User: How does a minibinder cover a helical surface where leucines, a methionine and a phenylalanine lie beside serines and charged residues? The target is a conserved domain protein from Pseudomonas.

Target sequence: MSRTGARDKARRQLTETLALLTQAVSLLSKSRVVLKRSRSTDAAECLAMIESFCSCPLPTHPNQHPDNLAVDRFATAMKTKLAEGRAKGRDSWDMPWVKDQQLAEHLVKHLPKGNSGNFEDIANFAMMLHQRGADPHELTVAYAAIRQGSDQ

Starting binder: MAEYTAEEREELIEKARELVAVFDRIIRSGDPPLKPYLSDPERPDSLVYLGRKLSEILAALAA

Folding the sequences together gives this model.
């Protein structure tokens, strides 16, 4: 196996391991509520083992900068917000009849909102424009248009 | 400075094995306060459900 191939395999294996361990920590945290109902020695032992396991630092990818980990966490939040939008029928952003200008206007209109989930909304509109290969100048045009329309 | 190593991965896998073994022992014991949480494999807070999901994770880690 080439040095590059071995490195790609190791990175993929680490990513899969971290995802699996995160899922395990979540499941174990749920089990604590149930196990606390028991006074048995086995339940007490299990609770102690769960605390020990959940207190271990999760392995980090050997080449991962903290910035990349932060981006990965934010990407998860962005995916959750996109799923919420799909549930409301907002699932056509990649279709030909949706204009880059429309997405840019949505992004700009979100800048002053300050509500929960606003970071994810702004980031998702930027992601959509990026994925479509949009001209970043569309945001300049949208910003100017919103201000002329009496931005308050 | 500490990179994720095969040794660290194996240690976490072994801890998970021990937890699965303890879950199986608790399920077999039939402890009365836990009885509502031992028999429904589709409840997310059932110990049978949680133990099976943890076993699936362990199998994936070992592959």
């Amino acid at each position: 196996m080439s040095r590059t191939g071995a490195r790609d395999k190791a990175r993929r294996q680490l990513t899969e391991t971290l995802a699996l361990l995160t899922q395990a920590v979540s499941l174990l945290s749920k089990s604590r509520v149930v196990l606390k109902r028991s006074r048995s020695t086995d339940a007490a032992e299990c609770l102690a083992m769960i605390e020990s396991f959940c207190s271990c630092p999760l392995p980090t990818h050997p080449n991962q900068h903290p910035d990349n980990l932060a981006v990965d966490r934010f990407a998860t939040a962005m995916k959750t917000k996109l799923a919420e939008g799909r549930a409301k029928g907002r699932d056509s952003w990649d279709m030909p009849w949706v204009k880059d200008q429309q997405l840019a206007e949505h992004l700009v209109k979100h800048l002053p909102k300050g509500n929960s989930g606003n970071f994810e909304d702004i980031a998702n509109f930027a992601m959509m424009l990026h994925q479509r290969g949009a001209d970043p100048h569309e945001l300049t045009v949208a910003y100017a248009a919103i201000r002329q329309g009496s931005d308050q | 400075m500490a990179e994720y190593t095969a040794e660290e991965r194996e240690e976490l896998i072994e801890k998970a094995r021990e937890l699965v073994a303890v879950f199986d022992r608790i399920i077999r014991s039939g402890d009365p306060p836990l009885k509502p949480y031992l028999s429904d494999p589709e409840r997310p807070d059932s110990l049978v459900y949680l133990g099976r999901k943890l076993s699936e994770i362990l199998a994936a880690l070992a592959a």

Model: It has to bury the greasy side chains without leaving polar groups cut off from water or a partner. Every structure and outcome here comes from a computational prediction, and none is confirmed by experiment. Each step mutates the incumbent, the best binder so far, and is compared with it.

User: Step 1 is A to L at position 16, in the binder's first helix. What happens?

Model: The starting binder has no reliable placement, so A16 has no contacts to describe. The mutant ranks far better and becomes the incumbent. L16 rests against target F53, and the longer side chain probably supplies a hydrophobic anchor that alanine cannot.

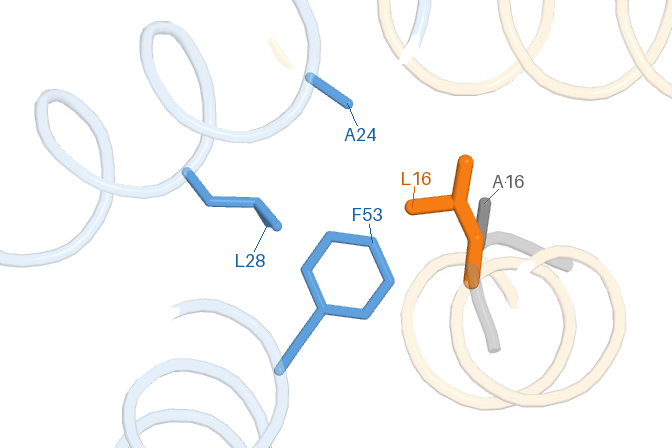
A to L at position 16 near target A24, L28 and F53, with the old side chain gray, the new one orange and target residues blue. These views use one predicted model apiece and draw its polar contacts as dashes; the discussion ignores those that don't recur across predictions.

User: What about M to W at position 1, A to Y at position 2 and Y to I at position 4?

Model: M1 contacts target P62, A2 has no steady partner, and Y4 meets target P59. The ranking hardly moves, so the incumbent stays. I4 reaches target L14 and P59, but the new aromatics only graze the surface, probably burying little.

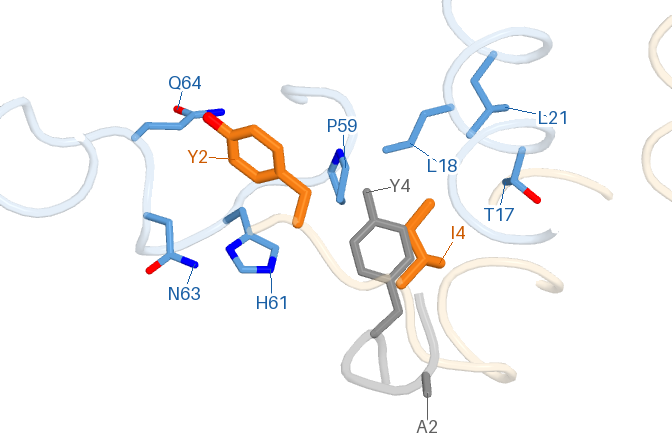
Y to I at position 4 and A to Y at position 2, near target T17, L18 and P59.

User: And L to F at position 16, L to V at position 19 and I to F at position 57?

Model: L16 touches target F53; L19 meets target L28, M49, I50 and F53; I57, in the second helix, covers target L20, Q23 and A24. The calculation disfavors this set. Both phenylalanines add neighbors, but V19 loses target I50. Added bulk may not compensate for a shortened central side chain.

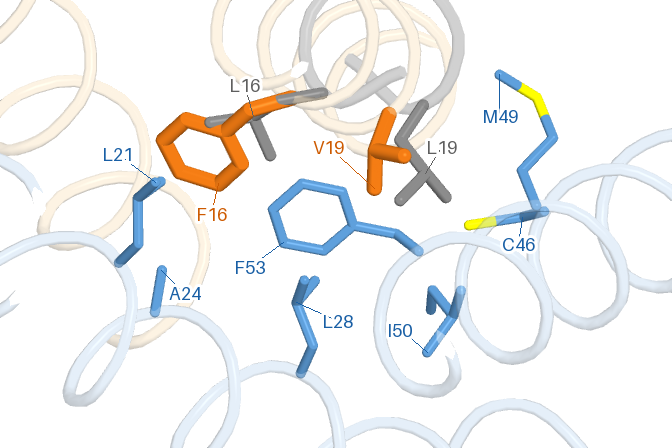
L to V at position 19 and L to F at position 16, near target L28, I50 and F53.

User: How do A to E at position 2 and E to R at position 18 fare?

Model: A2 is unengaged, and E18 only brushes target M49. Predicted binding is essentially unchanged. Both replacements make only glancing contacts, which may explain why their charges matter little.

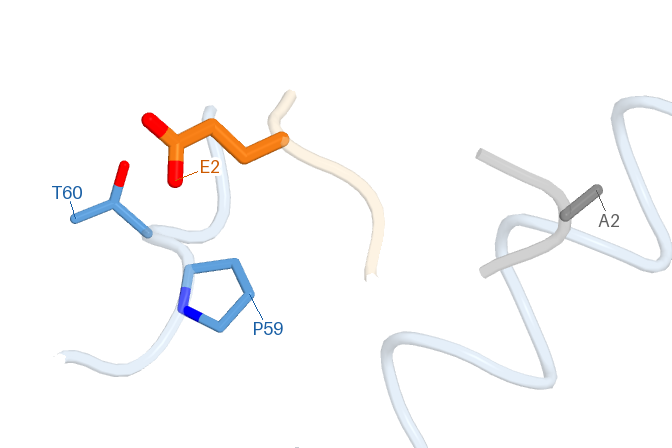
A to E at position 2 near target P59 and T60, with the old binder overlaid on the new pose.

User: What about A to V at position 2 alone?

Model: This replaces the same free loop alanine, and the variant scores level with the incumbent. V2 skims target L58, P59 and T60, apparently too lightly to help.

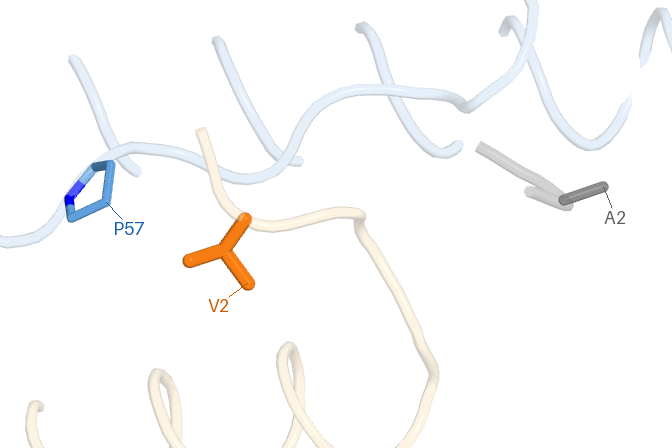
A to V at position 2 near target P57, with the old binder overlaid on the new pose.

User: Step 6 combines A to Y at position 2, K to I at position 15 and V to F at position 22. What follows?

Model: A2 has no partner, K15 grazes target F53 and C56, and V22 sits on target C46 and M49. Computed binding goes down. I15 settles on target M49 and F53, and F22 adds target E45, but binder R25 loses its salt bridge to that glutamate and binder L19 loses target F53. The ring may crowd the charged pair.

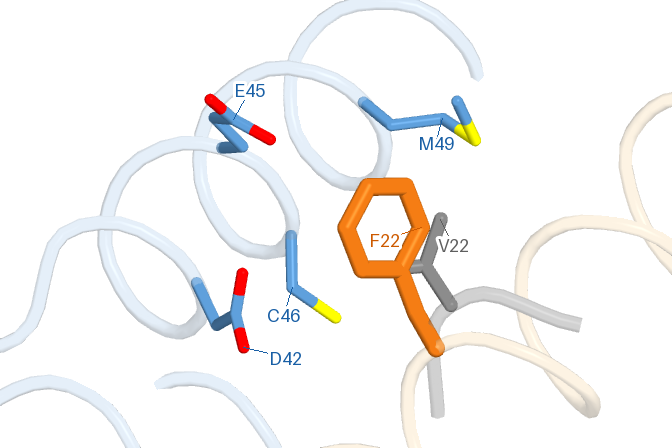
V to F at position 22 near target D42, E45, C46 and M49.

User: And V to H at position 22, D to Q at position 31 and L to Y at position 61?

Model: V22 touches target C46 and M49, loop residue D31 hydrogen bonds to target S38, and L61 meets target T17 and L20. The variant ranks far worse and has no dependable placement. Disturbing three separate contact areas may be too much, though no single mutation can be blamed.

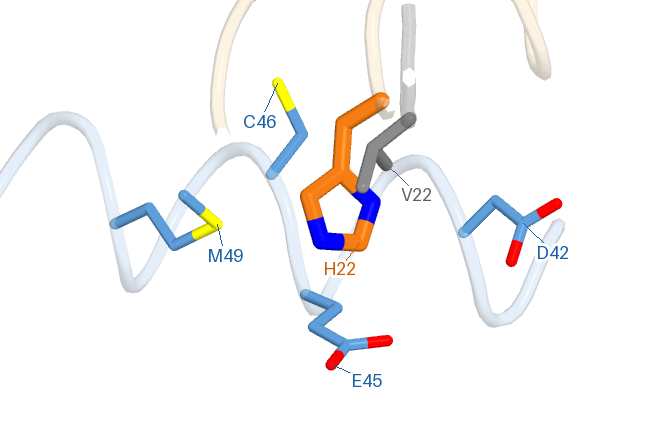
V to H at position 22 near target E45, C46 and M49.

User: What about L to M at position 16, L to S at position 54 and L to E at position 61?

Model: L16 contacts target F53, L54 covers target A24, L27 and L28, and L61 meets target T17 and L20. Predicted binding is far weaker, and the placement becomes uncertain. Serine and glutamate are costly to bury, so they probably suit these greasy patches poorly.

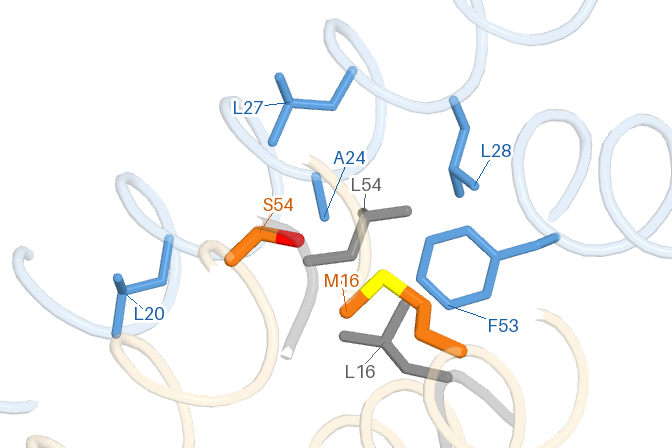
L to S at position 54 and L to M at position 16, overlaid on the earlier pose near target L27, L28 and F53.

User: How about Y to D at position 4 and P to D at position 33?

Model: Both lie in loops, with Y4 on target P59 and P33 just reaching target R37 and S38. The pair is favored and carried forward. D4 has no steady contact, while D33 lies against target S38 and binder D31 gains a hydrogen bond to target S40. A better-seated connecting loop is a plausible reason, but neither mutation is isolated.

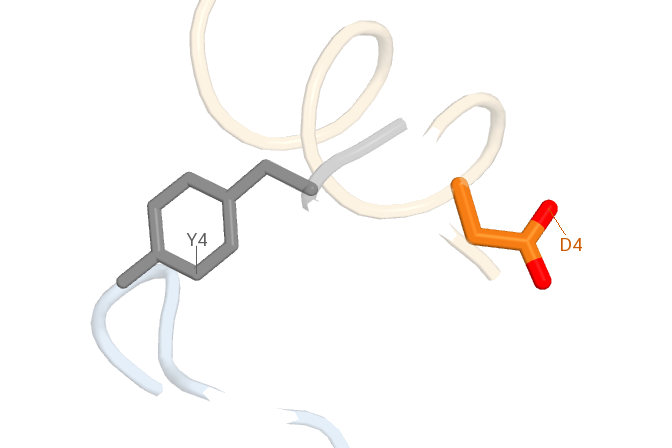
Y to D at position 4, with the old binder overlaid on the new pose and no target residue close enough to draw.

User: Step 10 is L to H at position 12. How does it rank?

Model: L12 sits among target L21, F53, C56 and P59. The result is about even, so the incumbent stands. H12 loses target C56 but hydrogen bonds to the backbone of target P57, perhaps a balanced trade.

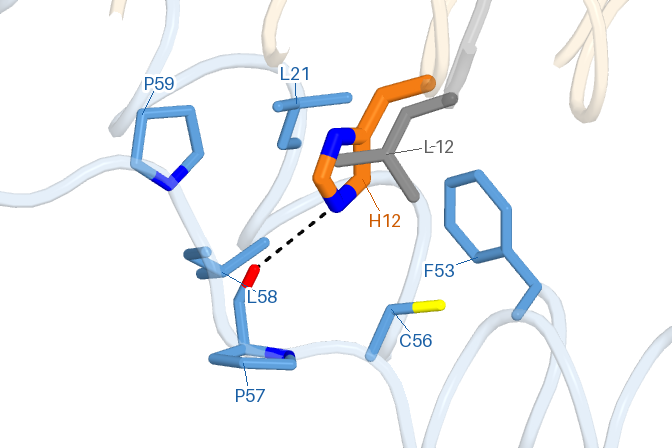
L to H at position 12 near target L21, F53, C56 and P57.

User: And D to Y at position 4 with L to H at position 50?

Model: D4 is free, while L50 in the second helix touches target K30 and S31. The calculation shows no clear preference. Y4 covers target L14, T17, L21 and P59, and H50 hydrogen bonds to target S31. Binder R9, L12 and L16 lose contacts, possibly cancelling those gains.

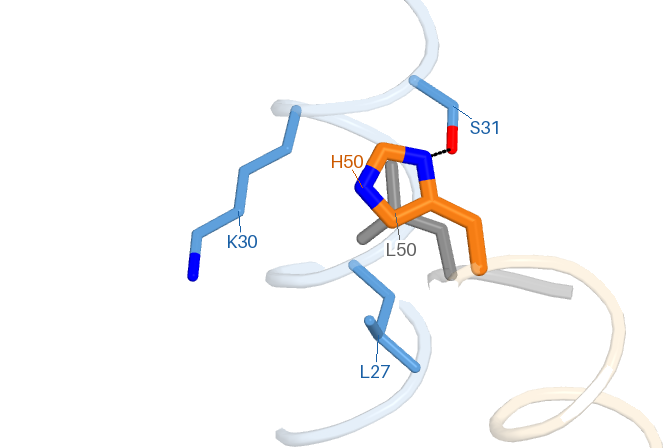
L to H at position 50 near target L27, K30 and S31.

User: What about L to F at position 16 and L to Y at position 61?

Model: L16 now touches target A24 and F53, and L61 meets target T17, L20 and L21. This pair scores below the incumbent. F16 keeps the same partners, Y61 loses target L21, and binder L12 loses target L21, F53 and C56. The rings may displace neighboring packing.

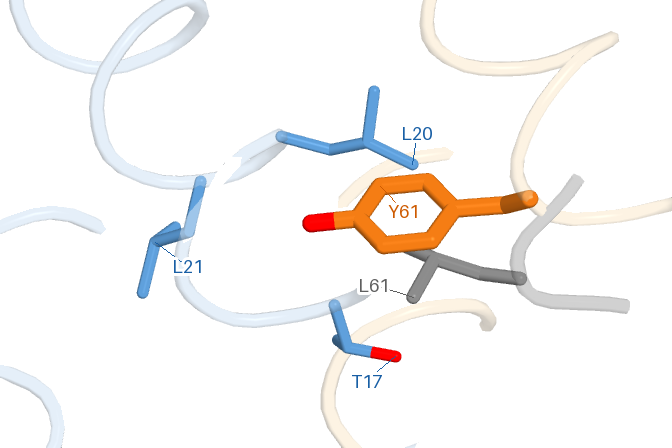
L to Y at position 61 near target T17, L20 and L21.

User: Suppose L to F at position 16 comes with T to L at position 5?

Model: L16 lies on target A24 and F53, while T5 brushes target L14, P59 and T60. Computed binding holds steady. L5 reaches target A10 and R11, and F16 adds target L21, but binder L12 again loses contacts. Gains near the binder's N-terminus may offset that cost.

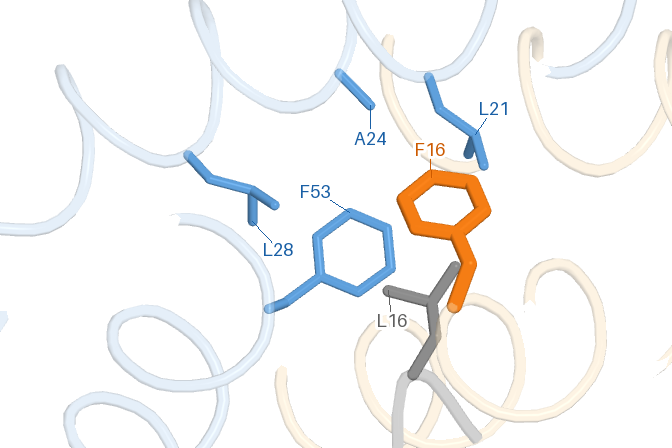
L to F at position 16 near target L21, A24 and F53.

User: Step 14 joins D to Y at position 4, L to H at position 12 and V to I at position 22. What happens?

Model: D4 has no partner; L12 meets target L21, F53, C56 and P59; V22 meets target C46 and M49. The trio ranks better and becomes the incumbent. Y4 contacts target L14 and P59, H12 keeps target L21 and F53, and I22 adds target E45. Isoleucine may extend the packing without phenylalanine's bulk, although the gain could depend on the combination.

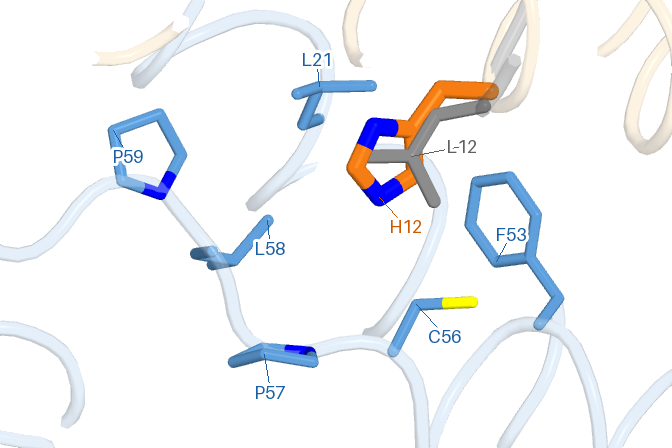
L to H at position 12 near target L21, F53 and P59.

User: And A to E at position 62?

Model: A62, near the end of the second helix, has no lasting target contact. The ranking stays about the same. E62 has none either, so its charge probably remains in water.

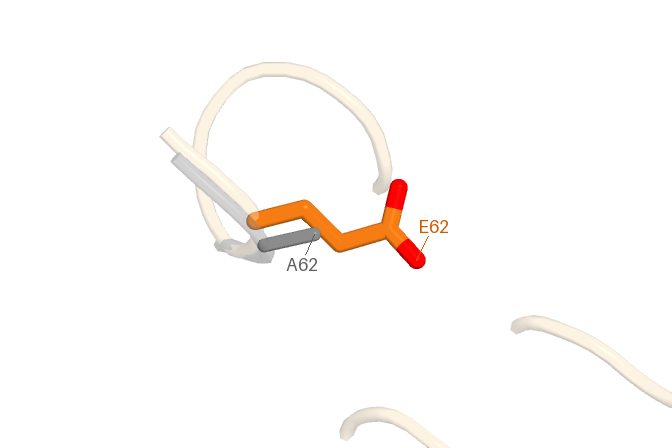
A to E at position 62, with no target residue close enough to draw.

User: How do E to L at position 18 and L to F at position 54 compare?

Model: E18 grazes target M49, and L54 covers target A24, L27 and L28. Predicted binding is weaker. The replacements keep those partners, but binder F23 loses target L28, suggesting that the new ring competes for space.

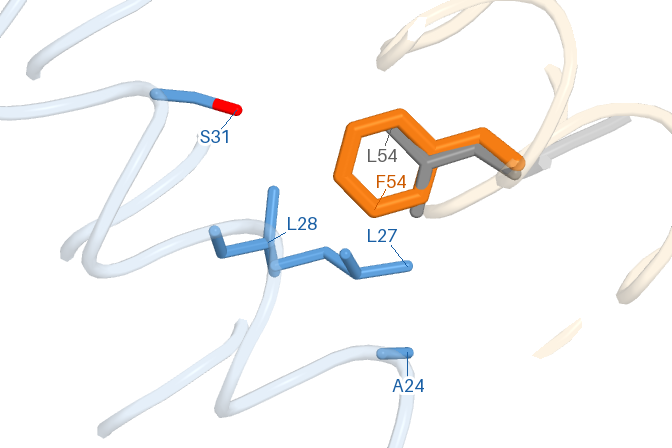
L to F at position 54 near target A24, L27 and L28.

User: What about E to Q at position 8 and L to H at position 50?

Model: E8 in the first helix has no steady contact, and L50 touches target L27 and S31. The calculation favors this pair, making it the incumbent. Q8 only skims target P57, while H50 adds target K30 and a hydrogen bond to target S31. Histidine plausibly suits this partly polar edge, but the same bond brings no net gain in step 11, so context seems to matter.

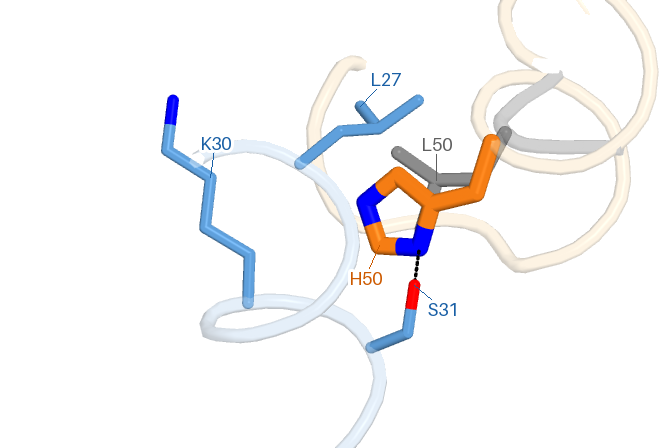
L to H at position 50 beside target L27, K30 and S31.

User: And K to A at position 15 with L to F at position 34?

Model: K15 now hydrogen bonds to target S52 and lies along target F53 and C56; loop residue L34 meets target V34, L35 and S38. Computed binding drops. F34 keeps those neighbors, but A15 retains only target F53, and binder D31 loses its bond to target S40. Either lost hydrogen bond could contribute.

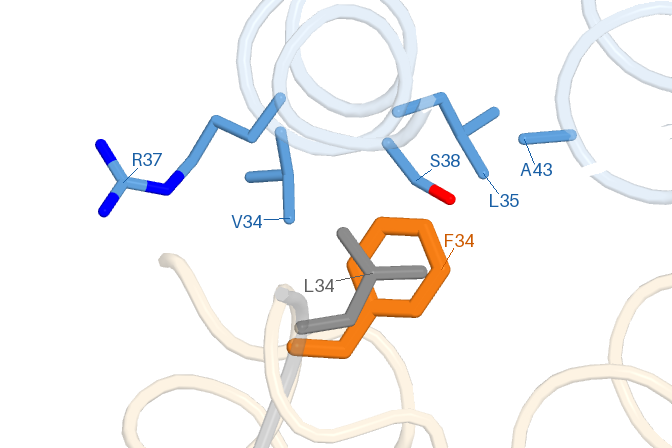
L to F at position 34 near target V34, L35 and S38.

User: How about D to E at position 33 and L to V at position 54?

Model: D33 touches target S38, and L54 rests on target L27 and L28. The variant roughly ties, leaving the incumbent in place. E33 hydrogen bonds to target S38 and the backbone of target R39, while binder V54 and H50 both lose target L27. Polar gains may balance thinner packing.

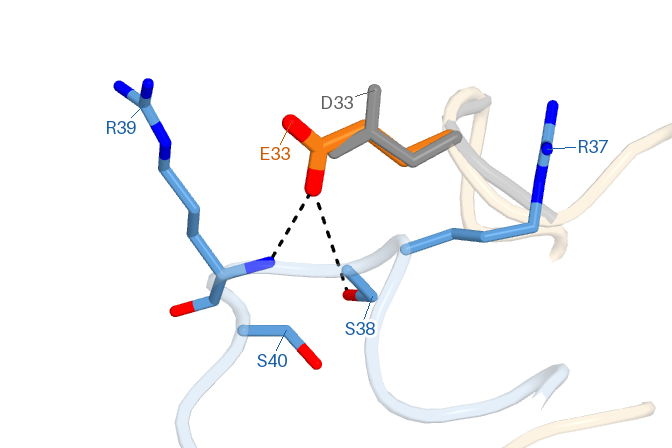
D to E at position 33 near target S38, R39 and S40.

User: Which design ranks best overall?

Model: The incumbent from step 17 does, scoring far above the start with a confidently predicted interface. It carries Q8, H12, L16, I22, D33 and H50, with position 4 back to tyrosine.

Its sequence: MAEYTAEQREEHIEKLRELVAIFDRIIRSGDPDLKPYLSDPERPDSLVYHGRKLSEILAALAA

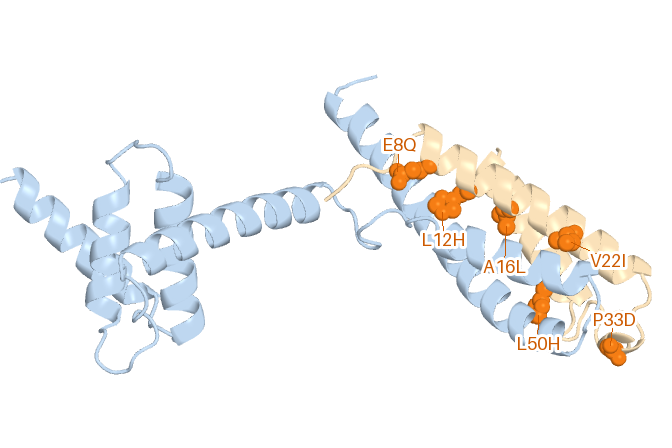
The whole complex, with the target pale blue, the binder pale orange and side chains that differ from the start as orange spheres.

User: What does this target want from a binder?

Model: The predictions favor a core of medium-sized hydrophobic side chains. Binder L16 against target F53 has the clearest support, since that mutation occurs alone. Binder L19, I22 and F23 extend the core over target L28, C46 and M49, while binder L54, I57 and L61 follow the target helix from T17 to L28.

Around the core, the favored design places polar groups beside partners: binder K15 with target S52, binder R25 with target D42 and E45, binder D31 with target S38 and S40, and binder H50 with target S31. An acidic residue also fits at binder position 33, while positions 2, 18 and 62 appear to offer little.

The predictions argue against small polar or charged replacements for the core leucines, and for caution with large rings at binder positions 16, 22, 34, 54, 57 and 61. Those warnings come from combined mutations, so the broader preference is for side chains that fill their own space while preserving their neighbors' packing and hydrogen bonds.